Scientist: The target is a bacterial TNase-like domain-containing protein: MYEYRATVDRIVDGDTVDFIVQLGFNISIKIRTRLAGVDTPERGHPDWGSATTLCRELLVEKALANDRNDMSVIIRTSKTGKYGRWIVHIDGVTDKLAERWPYKK

The starting nanobody, numbered sequentially along its chain, is: EVQLVESGGGLVQAGGSLRLSCAASGSTSGIIEQRWYRQAPGKQRELVASIDEDGGTTYVDSVKGRFTISRDNAENTLYLQMNSLKPEDTAVYYCWDLINLSGLRGYWGQGTQVTVSS

A model of the two together, with the target as the first chain:
């Protein structure tokens, strides 16, 4: 598991965020990530909008707490399963999002 | 680029009212959310009120019923109407805009001082 500085590129929905990840040496990559421990409704569900808004609010709050106007946060990444989706943990975001939008299946 | 300039601050007696303005200039299309923050001496900056692109608003509990956030999209201006002011409302007030410009970025104003005397 690795830590990177990453800038929010796009909030796709409440558990899926596109990041621009800084790798050092003026190298960055764009990745689509899944937020760890969070399972929000898909597009079309009545709660999709509120879950997406909560994700935005938590990411903004985290970036501003670190005095980052570029929506920059520290992400911890892992790759799960044979399908290779990147999973990210963000202190003070992913845990709060899971608490306020608990996984139910 | 986007620049934000606050105005309307000043000295007011407890129970009084002030209206803060935040004028935006530059590339202001793509505003997703606008907020007022405040920072009192020796304290952390705190959210006061927010308004999103659909007009949904939030307020911190200590200002509910006393403060109203609004905006005029034609003038690119955000407002904070502050009524029934209390000495604990004394702070520097900042506007903040979240804007989509090839990714999300927040912009701060320089702040305007509000001082409420008893």
């Amino acid at each position: 598991m690795y830590e990177y500085r990453a800038t929010v590129d796009r909030i796709v929905d409440g558990d899926t965020v596109d990041f621009i990840v800084q790798l050092g040496f003026n190298i960055s990559i764009k990745i689509r990530t899944r937020l760890a421990g969070v399972d929000t409704p898909e597009r079309g569900h009545p709660d999709w909008g509120s879950a997406t808004t909560l994700c935005r609010e938590l990411l903004v709050e985290k970036a501003l707490a670190n005095d980052r106007n570029d929506m920059s946060v520290i992400i911890r990444t892992s790759k799960t399963g044979k399908y290779g989706r990147w999973i990210v943990h963000i202190d003070g975001v992913t845990d709060k999002l899971a608490e306020r939008w608990p996984y139910k299946k | 680029e986007v620049q934000l300039v606050e105005s309307g601050g000043g000295l007011v007696q407890a129970g009084g009212s002030l209206r803060l303005s935040c004028a935006a200039s530059g590339s202001t299309s793509g505003i997703i959310e606008q907020r007022w923050y405040r920072q009192a001496p020796g304290k952390q900056r705190e959210l006061v009120a927010s308004i999103d692109e659909d007009g949904g608003t939030t307020y911190v509990d200590s200002v509910k019923g006393r403060f109203t956030i609004s905006r005029d999209n034609a003038e690119n201006t955000l407002y904070l109407q502050m009524n029934s002011l209390k000495p604990e409302d004394t702070a520097v007030y900042y506007c903040w805009d979240l804007i989509n410009l090839s990714g999300l970025r927040g912009y701060w104003g320089q702040g305007t001082q509000v001082t409420v005397s008893s």

How does it sit?

Colleague: Binder Ile32 and Glu33 in CDR1 meet the target's helical Arg56, Glu33 through a salt bridge. CDR3's Trp96, Leu98 and Leu104 cover target Arg56, Val60, Leu64 and Met71. Framework Tyr37 and Trp108 rest against target Leu64, while Trp108 and Gly106's backbone hydrogen-bond to target Asn69. All structures and outcomes here are computed predictions, not measurements.

Scientist: Say whether p.Gly103Lys with p.Arg105Ala, in the binder's CDR3, raises binding.

Colleague: It doesn't; predicted binding falls sharply. Gly103 skims target Val8 and Asp9, and Arg105 brushes the Asn69–Met71 loop. The variant has no reliable placement, so any explanation is tentative, but lysine may crowd a spot where glycine fits.

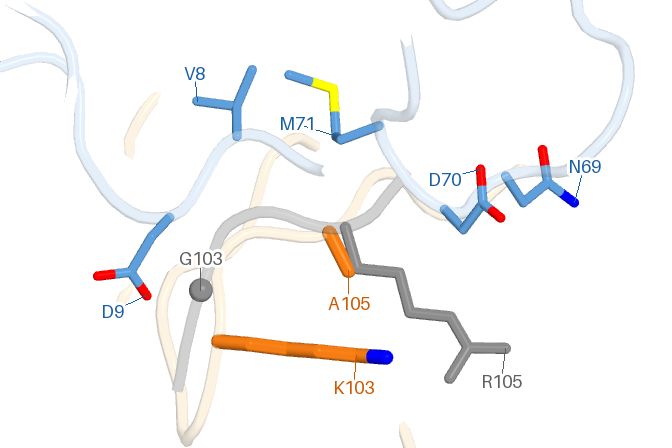
Binder edits p.Gly103Lys and p.Arg105Ala near target Val8, Asp9 and Asp70, with old side chains gray, new ones orange and target residues blue. Dashes in these pictures mark polar contacts in a single prediction; the text follows the consensus of the predictions, so the two can differ.

Scientist: Does p.Thr58Lys in CDR2, with p.Asn100Arg in CDR3, impair binding?

Colleague: No, predicted binding improves, making this the reference. Neither old residue has a steady contact. Now Lys58 forms a salt bridge with target Glu57, and Arg100 with target Asp9. These charge pairs plausibly outweigh Arg100's closeness to the positive target Arg10 and the loss of Tyr37's packing.

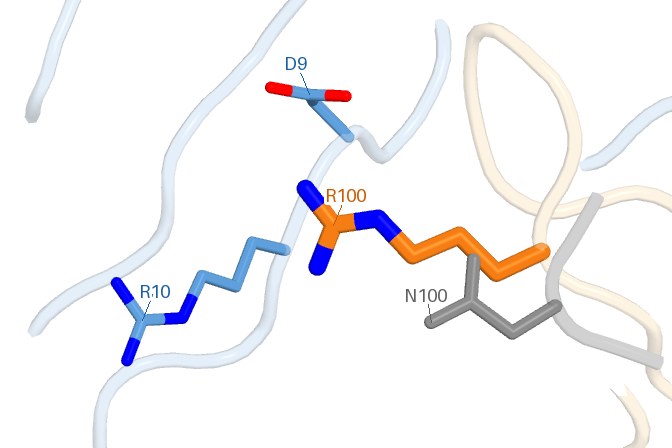
Binder edit p.Asn100Arg beside target Asp9 and Arg10.

Scientist: Take p.Gly56Asn in CDR2, with p.Leu98Asn and p.Gly106Asn in CDR3: good idea or bad?

Colleague: Good idea; predicted affinity rises, and all three enter the reference. Asn98 trades packing against target Arg56 and Met71 for a hydrogen bond to Arg56, which binder Glu33 now also packs against. Asn106 keeps the backbone bond to target Asn69, and binder position 56 still lacks steady contact. No single edit can take the credit.

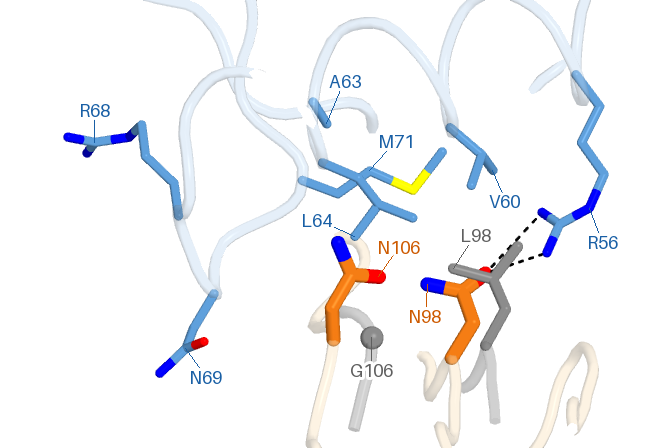
Binder edits p.Leu98Asn and p.Gly106Asn near target Arg56, Asn69 and Met71.

Scientist: Do p.Glu33Tyr and p.Arg35Ala, in CDR1, strengthen or weaken the complex?

Colleague: They weaken it greatly in the prediction. Tyrosine cannot reproduce Glu33's salt bridge with target Arg56. Removing binder Arg35 should ease repulsion from that same arginine, but any relief is evidently insufficient.

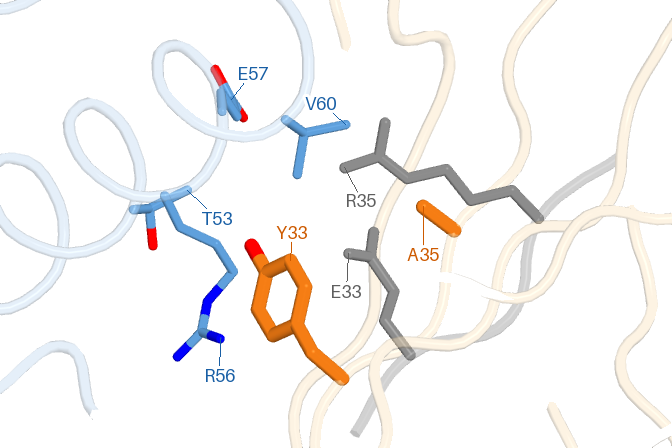
Binder edits p.Glu33Tyr and p.Arg35Ala near target Arg56, Glu57 and Val60.

Scientist: Hypothetically, would p.Gly103Arg with p.Asn106Gly make the binder worse or better?

Colleague: Far worse, as modelled. Glycine at 106 has already supported the backbone bond to target Asn69, so suspicion falls on position 103. It lies close to target Thr7–Asp9 and Ile20, where a long, positive side chain may not fit.

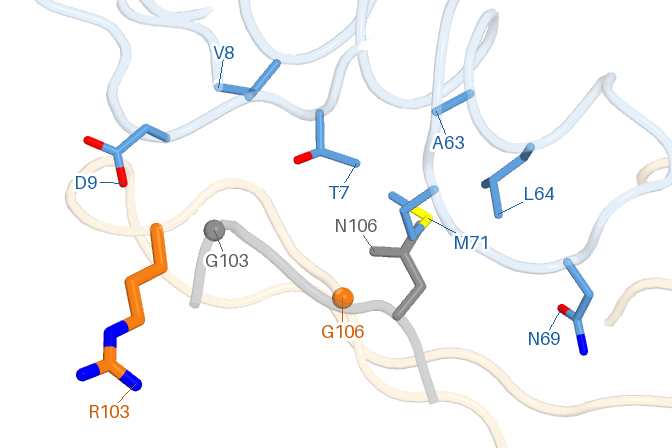
Binder edits p.Gly103Arg and p.Asn106Gly near target Val8, Asp9 and Asn69.

Scientist: With p.Lys58His and p.Asn106Phe, would it lose grip?

Colleague: No, its predicted grip stays about the same, and the reference stands. His58 gives up the salt bridge to target Glu57. Phe106 keeps the backbone bond and nestles against target Val60, Ala63, Leu64 and Met71, although binder Glu33 and Trp96 lose some packing. Gains and losses may cancel.

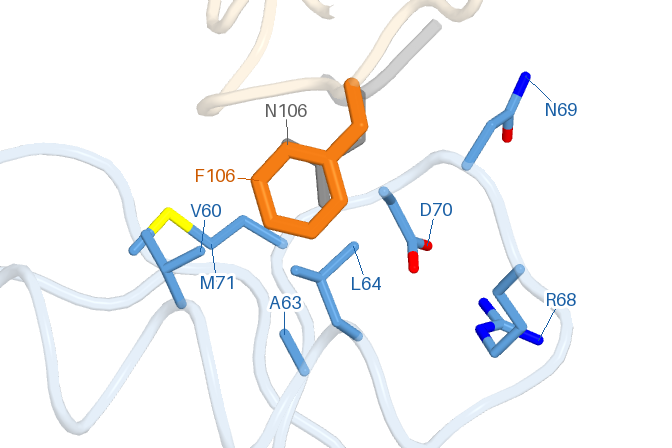
Binder edit p.Asn106Phe among target Val60, Ala63, Leu64 and Met71.

Scientist: Say whether p.Arg35Trp, p.Leu104Thr and p.Asn106Ile together raise binding.

Colleague: They don't; predicted binding drops steeply. Leu104 packs against target Val8 and Met71 and pairs its backbone with Val8's. Smaller, polar threonine may cover that hydrophobic patch poorly, though bulky Trp35 or branched Ile106 could also be responsible.

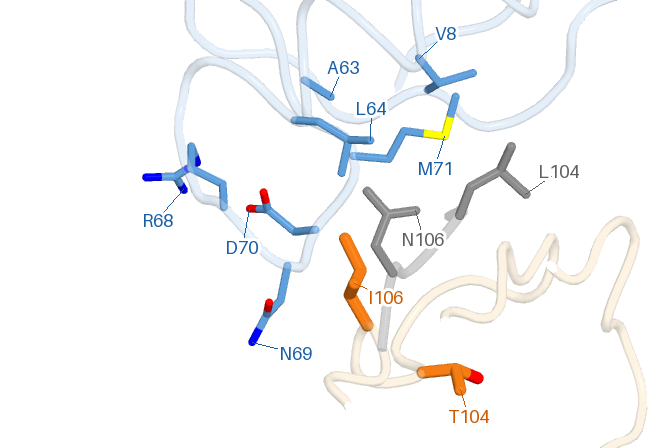
Binder edits p.Leu104Thr and p.Asn106Ile near target Val8, Asn69 and Met71, overlaid on the reference pose.

Scientist: Do p.Arg100Ser and p.Leu104Tyr impair binding?

Colleague: Yes, severely, by prediction. In the reference, Arg100 hydrogen-bonds to the backbone of target Asp9, which short serine may not reach. Tyrosine also brings a polar hydroxyl toward the patch Leu104 covers.

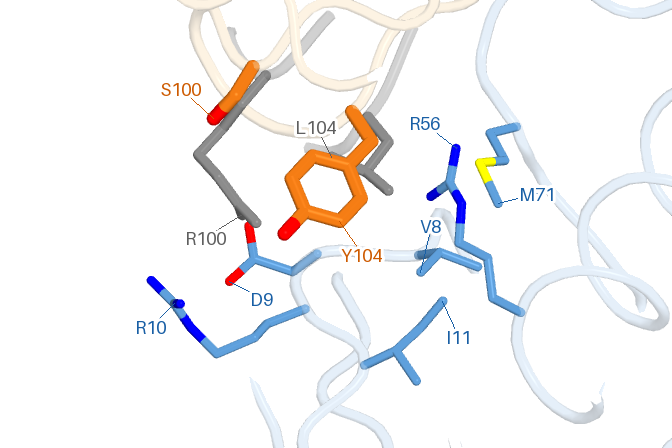
Binder edits p.Arg100Ser and p.Leu104Tyr near target Val8, Asp9 and Met71, overlaid on the reference pose.

Scientist: And p.Asn98Tyr with p.Arg105Asn: good idea or bad?

Colleague: Bad idea; predicted binding plunges. Asn98's hydrogen bond to target Arg56 may not survive replacement by a large ring. Arg105 lies against target Asp70, and asparagine has neither its reach nor its complementary charge.

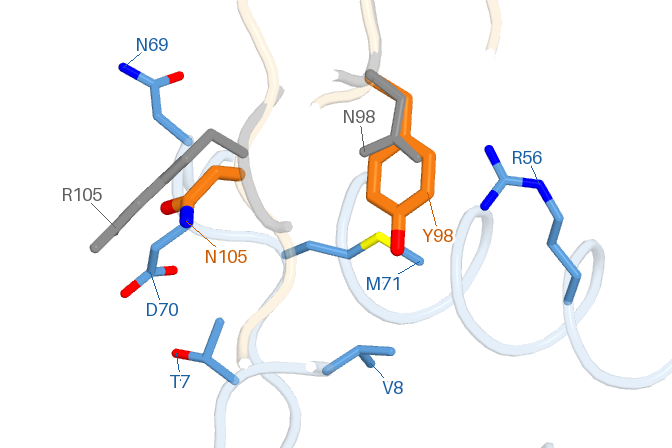
Binder edits p.Asn98Tyr and p.Arg105Asn near target Arg56 and Asp70, overlaid on the reference pose.

Scientist: Do p.Lys58Asn and p.Arg105Leu strengthen or weaken the complex?

Colleague: They weaken the modelled complex drastically. Both remove positive charges beside target acids, Glu57 and Asp70. The His58 variant survives without its salt bridge, which points toward Arg105, although Phe106 may compensate there.

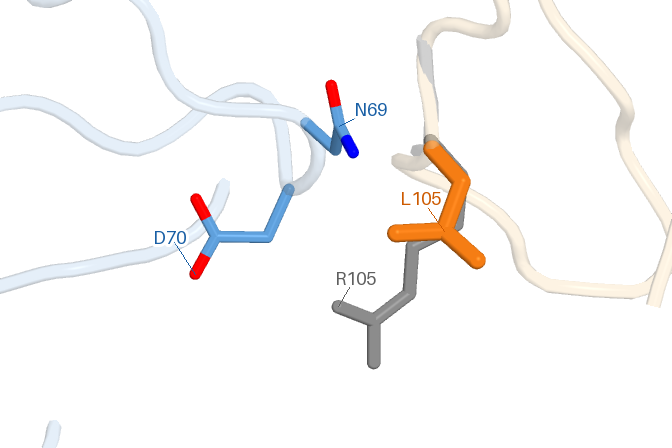
Binder edit p.Arg105Leu near target Asn69 and Asp70, overlaid on the reference pose.

Scientist: Would p.Arg100Asn with p.Leu104Phe make it worse or better?

Colleague: Much worse, the prediction says. Asparagine at 100 makes no steady contact in the starting design, so the link to target Asp9 probably goes. Phenylalanine keeps 104 hydrophobic, but its shape may suit target Val8 and Met71 poorly. The effects can't be separated.

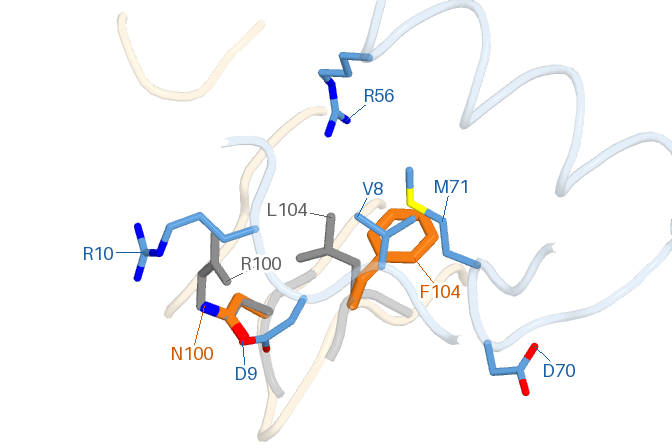
Binder edits p.Arg100Asn and p.Leu104Phe near target Val8, Asp9 and Met71, overlaid on the reference pose.

Scientist: With p.Asn98Leu and p.Leu104Trp, would it lose grip?

Colleague: No, its predicted grip tightens, and this becomes the reference. Trp104 retains leucine's contacts with target Val8 and Met71 and extends to Ile11, Arg56, Leu59 and Val60. Leu98 surrenders the hydrogen bond to target Arg56 and only grazes Val60 and Met71. Binder Asn106 swaps its bond to target Asn69 for packing on Met71. Tryptophan's broad hydrophobic coverage is the likeliest benefit, though it isn't tested alone.

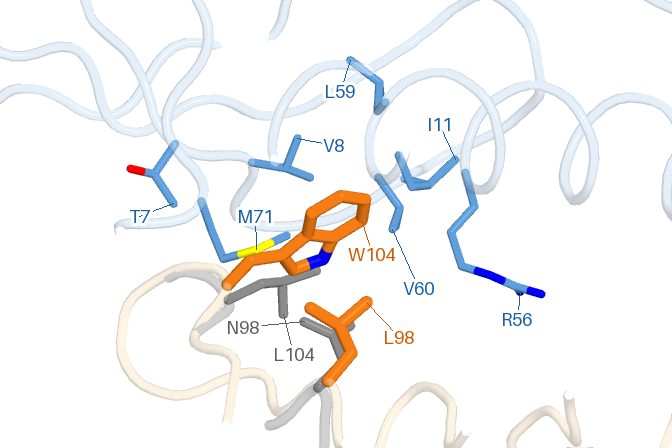
Binder edits p.Asn98Leu and p.Leu104Trp among target Val8, Ile11, Arg56, Leu59, Val60 and Met71.

Scientist: Say whether p.Arg35Tyr, p.Leu98Ile and p.Ser102Ala raise binding.

Colleague: They don't; predicted binding is far lower. All three original residues make only glancing contact: Arg35 with target Val60 and Leu64, Leu98 with Val60 and Met71, and CDR3's Ser102 with Asp9 and Ile20. Those contacts don't explain so large a fall.

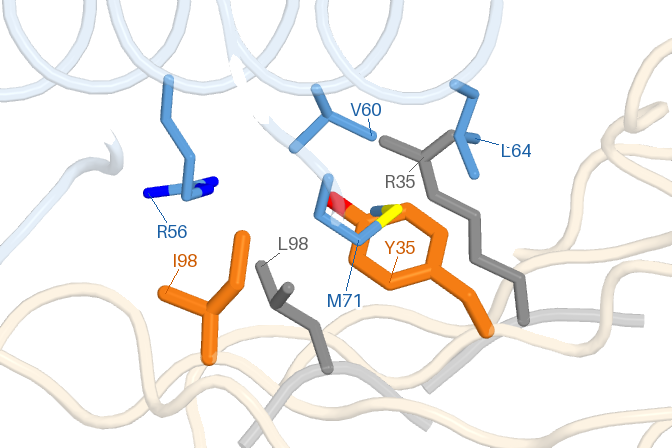
Binder edits p.Arg35Tyr and p.Leu98Ile near target Val60, Leu64 and Met71.

Scientist: Does p.Arg35Asn with p.Leu98Ile impair binding?

Colleague: Yes, predicted binding suffers heavily, even with Ser102 kept. Isoleucine branches closer to the backbone than leucine and might disturb CDR3 near target Val60, or Arg35 may support the binder's own shape.

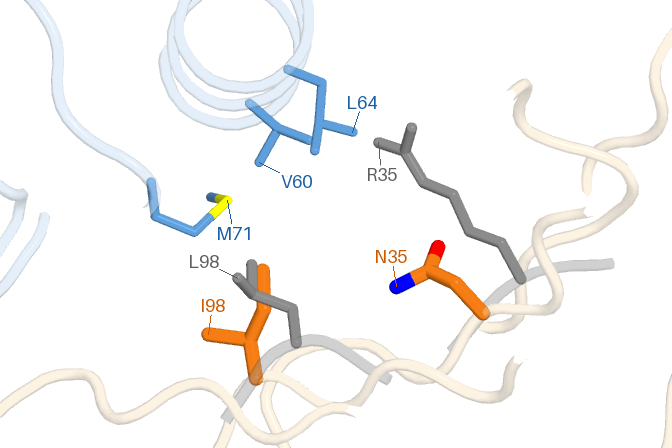
Binder edits p.Arg35Asn and p.Leu98Ile near target Val60, Leu64 and Met71.

Scientist: What about p.Ile32Leu with p.Arg35Tyr: good idea or bad?

Colleague: Bad idea; predicted affinity drops a long way. Ile32 only brushes target Arg56, and leucine is a conservative replacement. Every variant replacing Arg35 fares badly, suggesting a role its light contacts don't reveal, though it never changes alone.

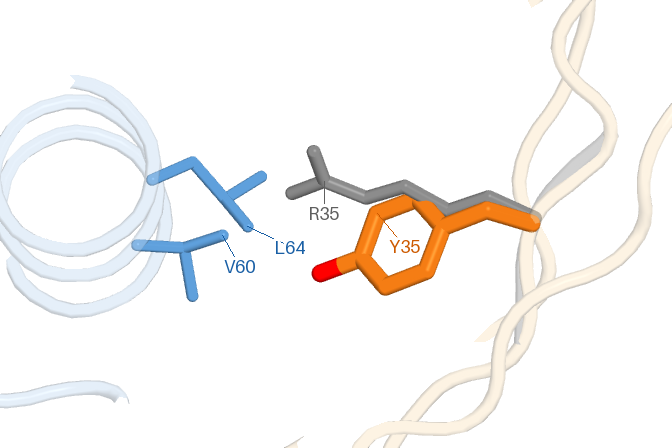
Binder edit p.Arg35Tyr near target Val60 and Leu64, overlaid on the reference pose.

Scientist: Do p.Leu101Gln and p.Ser102Gly, in CDR3, strengthen or weaken the complex?

Colleague: They strengthen it in the prediction, and both are kept. Position 101 has no steady contact either way, and Gly102 skims target Asp9 and Ile20 as serine does, so contacts don't explain the gain. Glycine may ease the loop's turn, while glutamine suits solvent better than leucine.

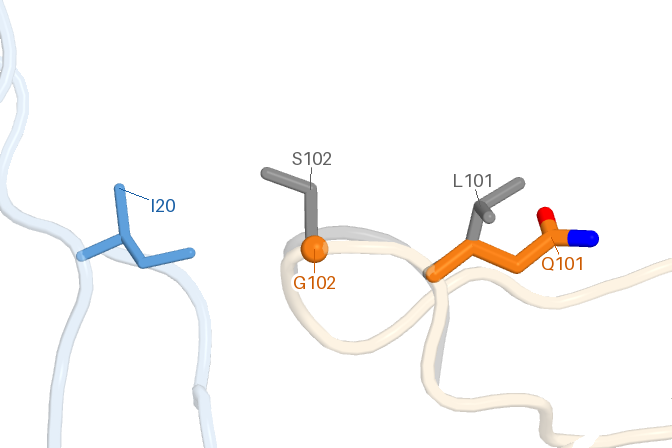
Binder edits p.Leu101Gln and p.Ser102Gly near target Ile20.

Scientist: Which design is best overall?

Colleague: That last variant, with a confidently modelled interface and far better predicted binding than the start: EVQLVESGGGLVQAGGSLRLSCAASGSTSGIIEQRWYRQAPGKQRELVASIDEDGNTKYVDSVKGRFTISRDNAENTLYLQMNSLKPEDTAVYYCWDLIRQGGWRNYWGQGTQVTVSS

It carries p.Gly56Asn, p.Thr58Lys, p.Asn100Arg, p.Leu101Gln, p.Ser102Gly, p.Leu104Trp and p.Gly106Asn.

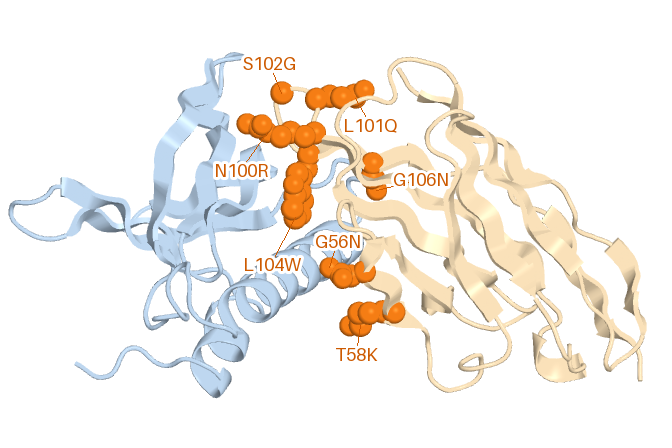
The whole final complex, with the target pale blue, the binder pale orange and side chains that differ from the start as orange spheres.

Scientist: So what does this target want from a binder?

Colleague: The predictions favor a hydrophobic core ringed by matched charges. Binder Trp104 spans the target's Val8-containing strand and Arg56–Val60 helix, pairing backbones with Val8. Trp96 covers target Val60, Leu64 and Met71, and Asn106 also rests against Met71. Around them, acidic binder Glu33 and Asp52 pair with target Arg56, while basic Lys58 and Arg100 meet target Glu57 and Asp9.

They also favor glycine at binder 102 and 103, and retaining Arg35 and Arg105. Avoid long side chains at 103, losing the charge at 33 or 100, and tyrosine or isoleucine at 98. Don't assume any aromatic will do at 104, since the tyrosine and phenylalanine variants both fare poorly. Because the edits come in groups, each of these preferences remains an inference.